User: The target is an S24/S26 family peptidase from Erysipelotrichales, possibly a single domain of it: MGINTEQTKTIQIPEVTRRRIVDIHTYLPVLIDIIKSGKDVSVTVTGSSMAPFLAHLRDSIIVSPPPRQFHRGDMVFFQRQDGSYVMHRIHHLKEGKLYLVGDNQTEIEGPIDPEQVFGIVRKVIRNGKLLQKGDFWWDFFEKAWIRIVPLRPAAVKAVSIVYKLRNRQKR
The starting design is a 63-residue minibinder: MVLVWELDPENGRLSIYEVPSPDDDDPAHRRRVFEVLFGDQARGGMSEADAAFARSIIRRLEA
What is the site like?

Expert: It takes in the target's extended stretch from Q12 to V22, including R18, R19 and R20, a helical face from T26 to S37, and K39 and D40 leading into the strand V41 to T44. All structures and outcomes here are model predictions, and none comes from an experiment.

User: The first design mutates the binder twice: F to S at position 34 and F to L at position 53. What happens?

Expert: F34 is in strand 3 and F53 in the helix. The starting design has no reliable placement on the target, so neither has known contacts. The variant ranks about the same and also lacks a placement, which says little about either position. The starting design remains the baseline.

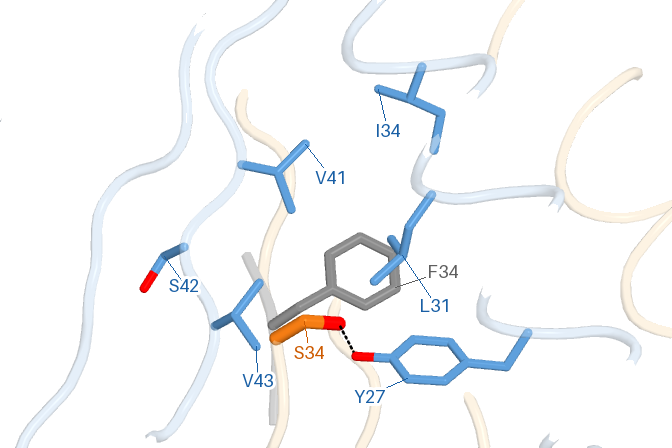
F to S at position 34 near target Y27, L31 and I34, with the old side chain gray, the new one orange and target residues blue. Dashes in these pictures mark polar contacts in a single prediction; only those that persist from model to model count as bonds in the text.

User: What about V to D at position 4?

Expert: V4 lies in strand 1, with no contacts to assign. Predicted binding is much stronger, and this becomes the baseline. D4 makes no consistent target contact, so the contacts do not explain the gain.

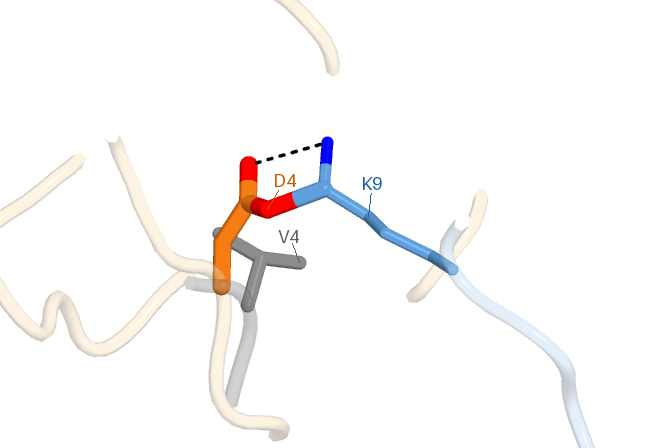
V to D at position 4, with the designs overlaid, and target K9.

User: And M to F at position 1?

Expert: M1 begins strand 1 and brushes target R20, I21 and V22. The mutation is predicted to diminish binding sharply and is dropped. The model can no longer place the binder reliably; perhaps a rigid ring fits poorly where flexible methionine can adapt.

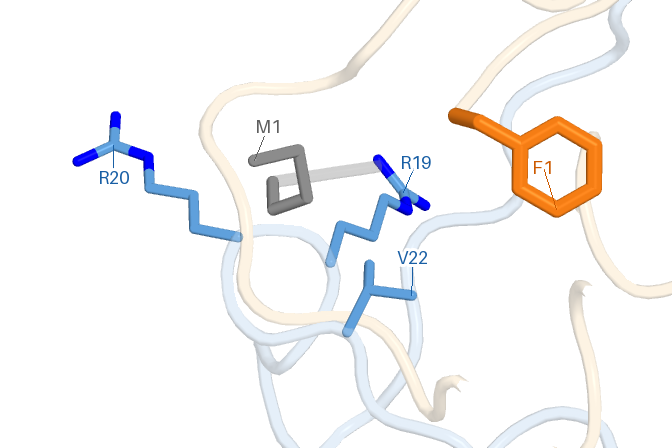
M to F at position 1, overlaid, with target R19, R20 and V22.

User: How do E to Q at position 35 and E to F at position 62 fare together?

Expert: E35, in strand 3, hydrogen bonds backbone to backbone with target S42. E62, at the helix end, has no lasting contact. The pair brings a large predicted gain and joins the baseline.

The binder shifts. Q35 keeps the backbone bond, while F62 hydrogen bonds to target T17 and lies against R19 and R20. Binder D4 gains a salt bridge to target R18, and W5 engages T17 and R18, though L3 leaves target Y27. An aromatic ring may suit the long arginine side chains, but neither mutation is tested alone.

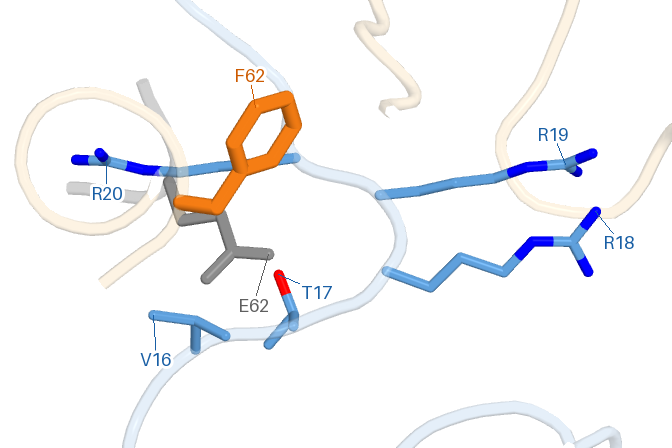
E to F at position 62, overlaid, with target T17, R19 and R20.

User: What comes of P to L at position 22 with V to L at position 33?

Expert: Loop residue P22 hydrogen bonds through its backbone to target R19. V33, in strand 3, rests on target Y27 and pairs backbones with T44. This design ranks higher and becomes the baseline. Those contacts persist, and L22 adds packing against target R19, R20 and I21. That extra nonpolar contact may help, although L33 could contribute too.

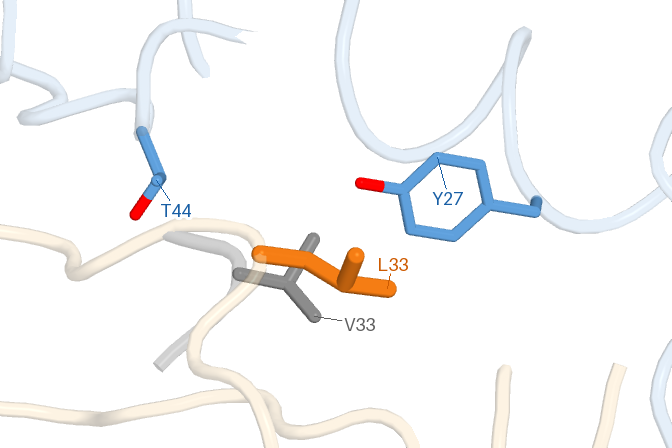
V to L at position 33 with target Y27 and T44.

User: What about A to P at position 42 and A to L at position 51?

Expert: Neither alanine, in a loop and the helix respectively, stays in touch with the target. Predicted binding is essentially unchanged, so the baseline stands. The replacements make no steady contact either. Elsewhere, binder P9 reaches target I11, and D50 loses its salt bridge to target K39.

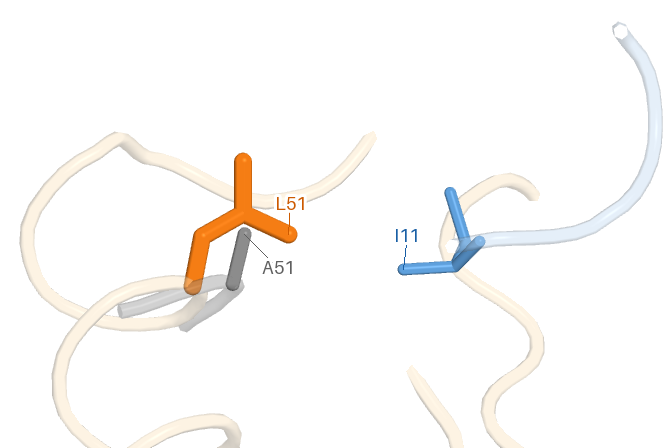
A to L at position 51 with target I11.

User: And D to E at position 50 with F to L at position 62?

Expert: Helix residue D50 forms that salt bridge with target K39, and F62 engages target T17, R19 and R20. The result is a predicted loss, and both are dropped. E50 loses the bridge. L62 still touches target R20 and gains a backbone bond to R18, but gives up T17 and R19. Binder D4 also loses its salt bridge to R19. The smaller side chain at 62 may support this region less well, though the two effects cannot be separated.

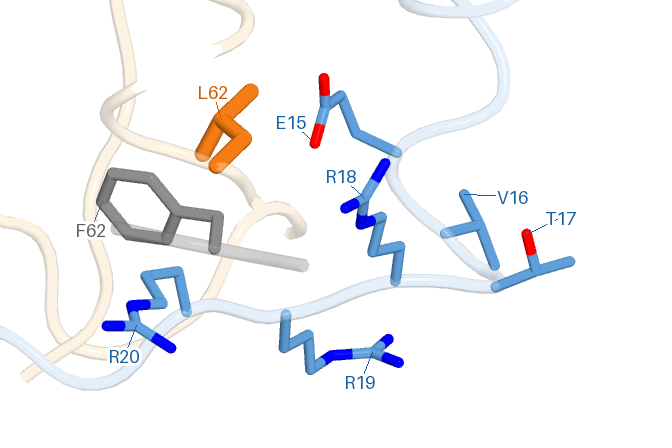
F to L at position 62 with target T17, R18, R19 and R20.

User: How about L to F at position 37 and D to I at position 40?

Expert: Binder L37, in strand 3, packs against target D40 and pairs with its backbone. The binder's own D40, in a loop, has no steady contact. By the model, this design is far less likely to bind, and it is set aside. No dependable pose emerges. The ring might crowd the strand pairing, or isoleucine might upset the loop.

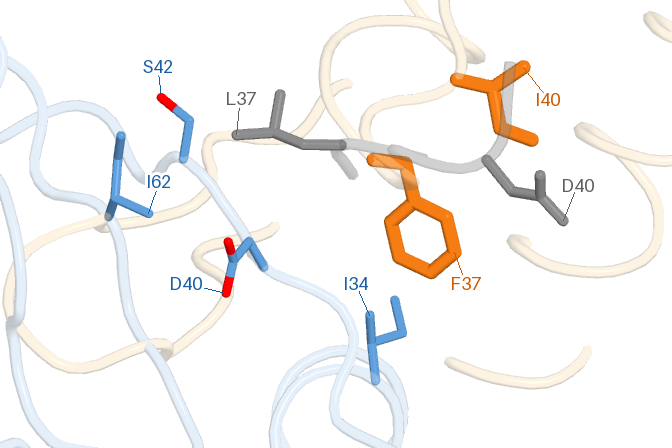
L to F at position 37 and D to I at position 40, overlaid, with target I34, D40 and S42.

User: What do W to Q at position 5 and F to D at position 38 do?

Expert: W5, in strand 1, nestles against target I13, V16 and R18, with hydrogen bonds to T17 and R18. Loop residue F38 leans on target K39. Predicted binding is much weaker, so the baseline holds. The binder moves, neither replacement keeps a contact, and binder I58 loses target V16. Glutamine probably cannot replace tryptophan's broad surface, and D38 forms no salt bridge with the lysine.

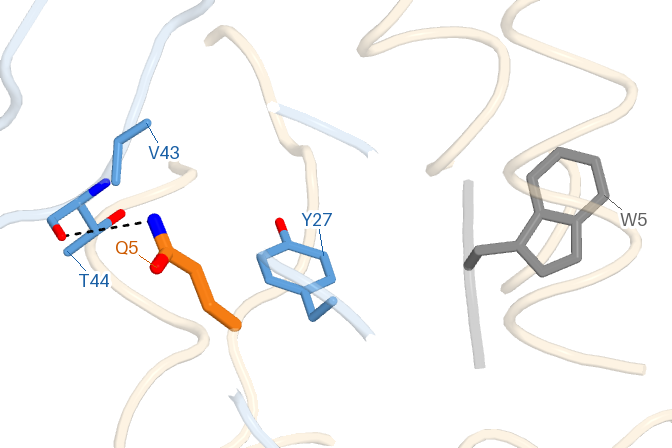
W to Q at position 5, overlaid, with target Y27, V43 and T44.

User: And A to L at position 51 by itself?

Expert: A51 has no regular target contact. The design ranks about level and is not adopted. This time L51 reaches target I11, while binder R59 meets target I13 and F62 meets R18. Added contacts evidently need not improve the prediction.

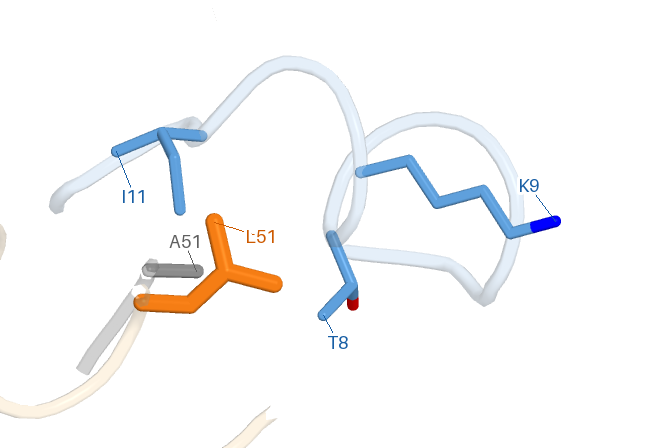
A to L at position 51 with target T8, K9 and I11.

User: What about I to V at position 57?

Expert: I57, in the binder's helix, sits against target V30 and I34. There is no clear predicted change, and the baseline keeps isoleucine. V57 retains I34 but loses V30, suggesting that this position tolerates a slightly smaller hydrophobic residue.

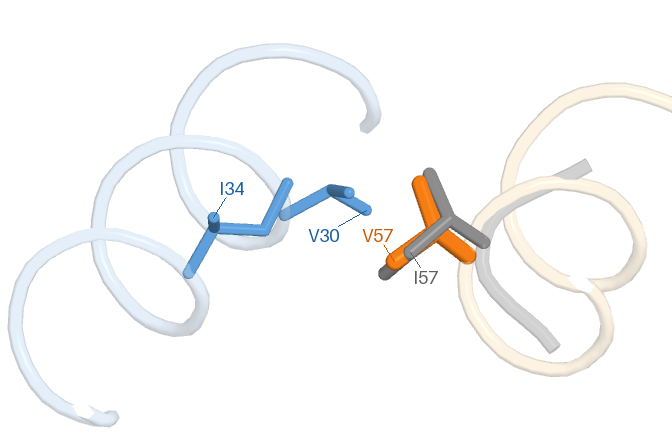
I to V at position 57 with target V30 and I34.

User: How does W to Q at position 5 fare with F to H at position 34?

Expert: W5 covers target I13, V16 and R18. F34 lies in a hydrophobic patch formed by target Y27, L31, I34, V41 and V43. The pair is predicted to diminish binding greatly and is discarded. The binder has no trustworthy placement. Both mutations put more polar groups against nonpolar surfaces, so either could be responsible.

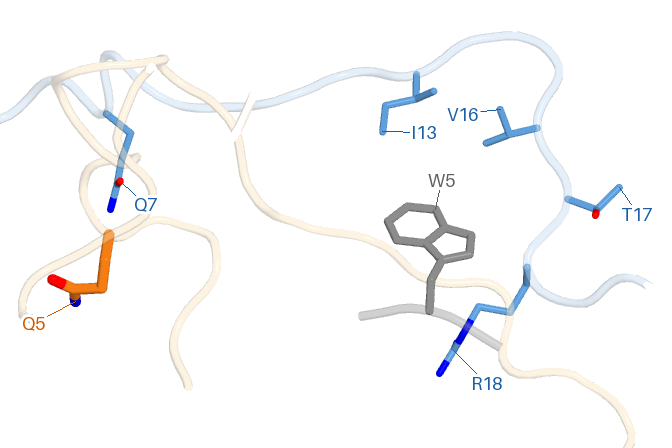
W to Q at position 5, overlaid, with target I13, V16, T17 and R18.

User: And F to V at position 38 with F to E at position 62?

Expert: F38 rests on target K39, and F62 on target R19 and R20. This design ranks far lower and is not kept. In a shifted pose, V38 only grazes K39. E62 touches target R18 and R20 without a salt bridge, and binder M1 and L3 lose their backbone pairing with target V22 and R20. Aromatic packing seems to serve these basic residues better, though neither mutation is isolated.

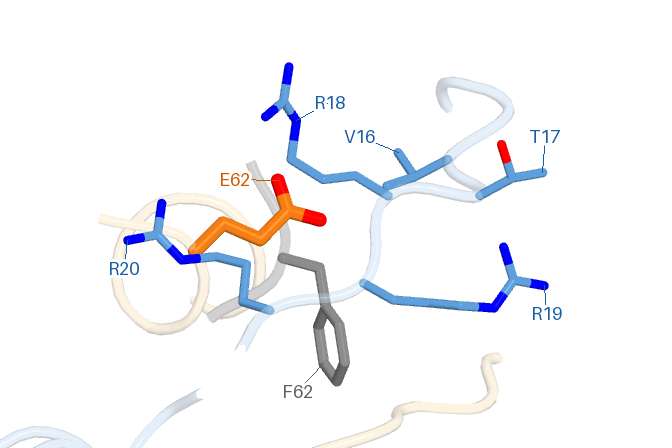
F to E at position 62 with target R18, R19 and R20.

User: What about V to L at position 19 and R to L at position 30?

Expert: V19, in strand 2, touches target R19. Binder R30, in a loop, sits near the like charge of target R18. A large predicted loss follows, leaving the baseline as it is. The model finds no convincing pose. Any relief of repulsion may be outweighed by crowding at 19 or a disturbed loop, but the cause is unclear.

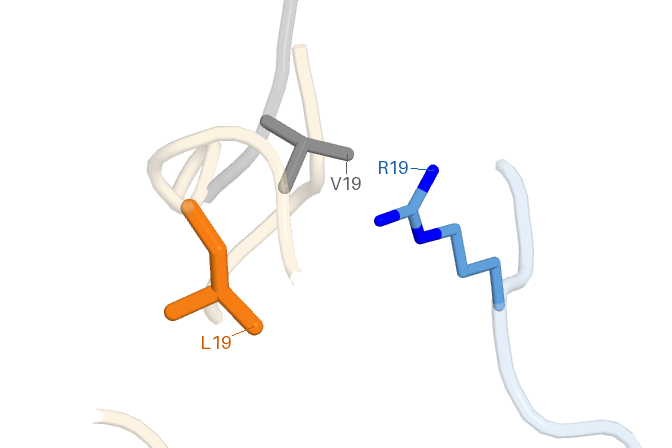
V to L at position 19, overlaid, with target R19.

User: How about L to S at position 3 and S to T at position 47?

Expert: L3, in strand 1, pairs backbones with target R20 and packs against V22. Loop residue S47 makes no steady contact. Predicted binding is far weaker, and neither is kept. The binder repositions, with S3 just skimming target R19 and T47 still out of contact. Binder W5 loses its bond to target T17, while V19 and L22 lose contacts with R19. Leucine plausibly holds the strand in register.

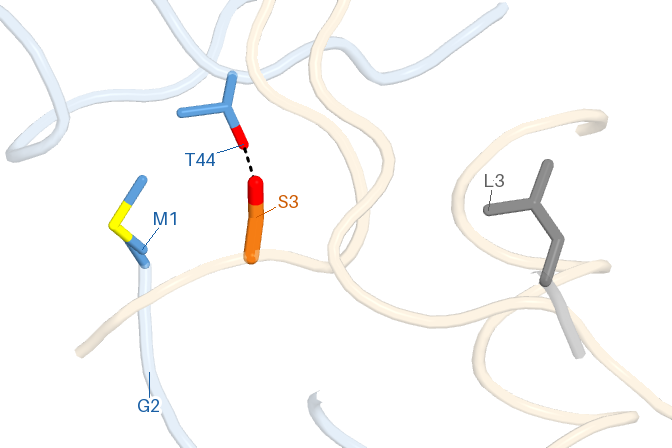
L to S at position 3, overlaid, with target M1, G2 and T44.

User: What happens with I to Y at position 58 and L to D at position 61?

Expert: Both are in the helix. I58 contacts target I13 and V16, while L61 touches target V30 and bonds through its backbone to R20. The model finds this design much less likely to bind, so it is dropped. It has no reliable pose, possibly because bulk and charge intrude on nonpolar packing.

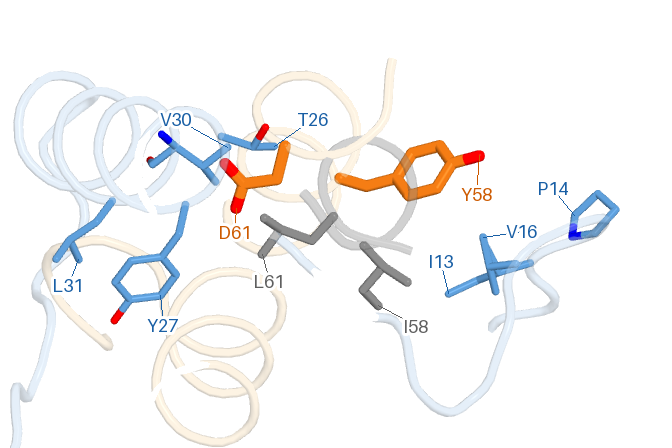
I to Y at position 58 and L to D at position 61, overlaid, with target I13, V16 and V30.

User: And G to P at position 39?

Expert: G39 is in a loop, without lasting target contact. The ranking hardly moves, and the baseline stays. P39 makes no contact either, so the loop appears to tolerate its rigidity.

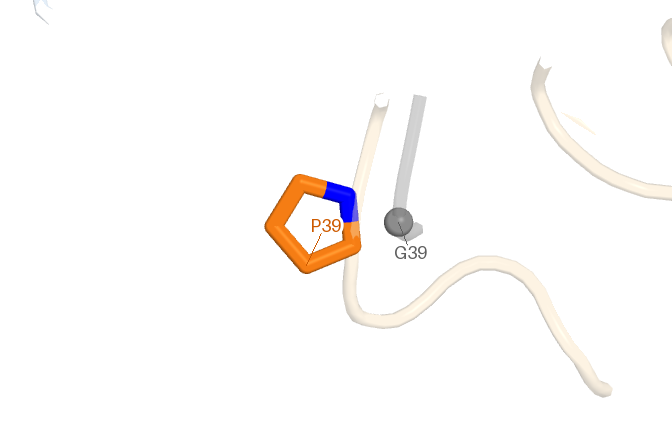
G to P at position 39, with no target residue near enough to draw.

User: What does I to Y at position 58 do alone?

Expert: I58 fits against target I13 and V16. The mutation gives a large predicted loss and is not adopted. The pose changes, and Y58 keeps only V16. Binder W5 loses its bond to target T17 and its packing on R18, and D50 loses target K39. Tyrosine is probably too bulky here, which could also account for the result when it is paired with D61.

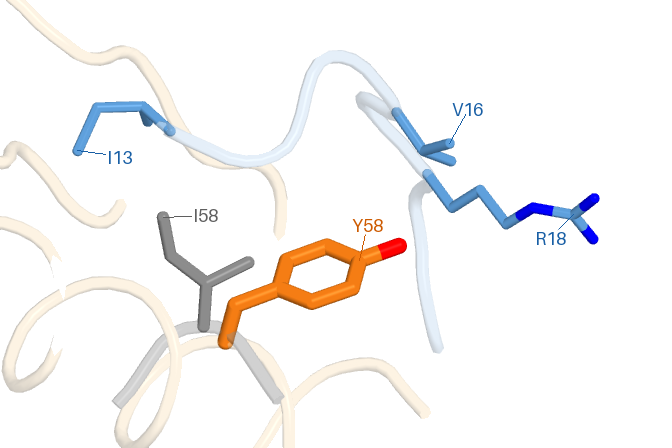
I to Y at position 58 with target I13, V16 and R18.

User: Which design is best overall, and what does this target want?

Expert: The fifth design ranks highest, far above the start, with a confidently predicted interface. It carries V to D at position 4, P to L at position 22, V to L at position 33, E to Q at position 35 and E to F at position 62: MVLDWELDPENGRLSIYEVPSLDDDDPAHRRRLFQVLFGDQARGGMSEADAAFARSIIRRLFA

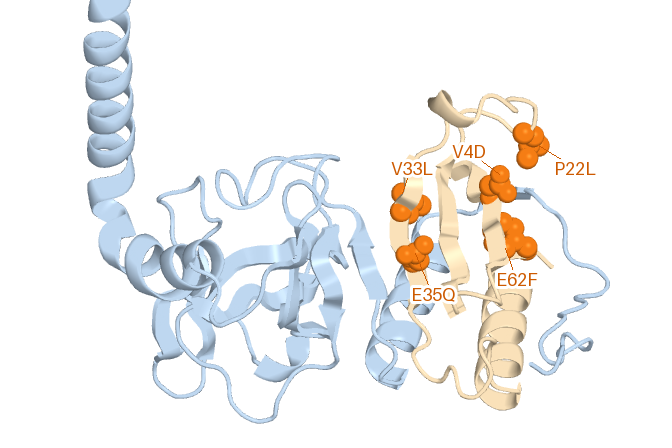
The final complex, with the target pale blue, the binder pale orange and side chains that differ from the start as orange spheres.

The predictions favor a binder that pairs backbones with two target segments: binder positions 1 and 3 with R20 and V22, and positions 33, 35 and 37 with D40 to T44. Hydrophobic side chains fill the surrounding space, with F34 in the patch around target Y27 and L31, W5 and a compact I58 against target I13 and V16, and L3 against target V22. Around the target's arginines, the favored design combines an acid at position 4 with nonpolar packing from L22 and F62, while F38 and D50 flank target K39.

Binder positions 39, 42, 51 and 57 tolerate the mutations tried, without predicted benefit. The predictions argue against the bulky aromatics tried at positions 1 and 58. They also disfavor polar or charged replacements at 3, 5, 34, 38, 61 and 62, though that evidence comes from paired mutations.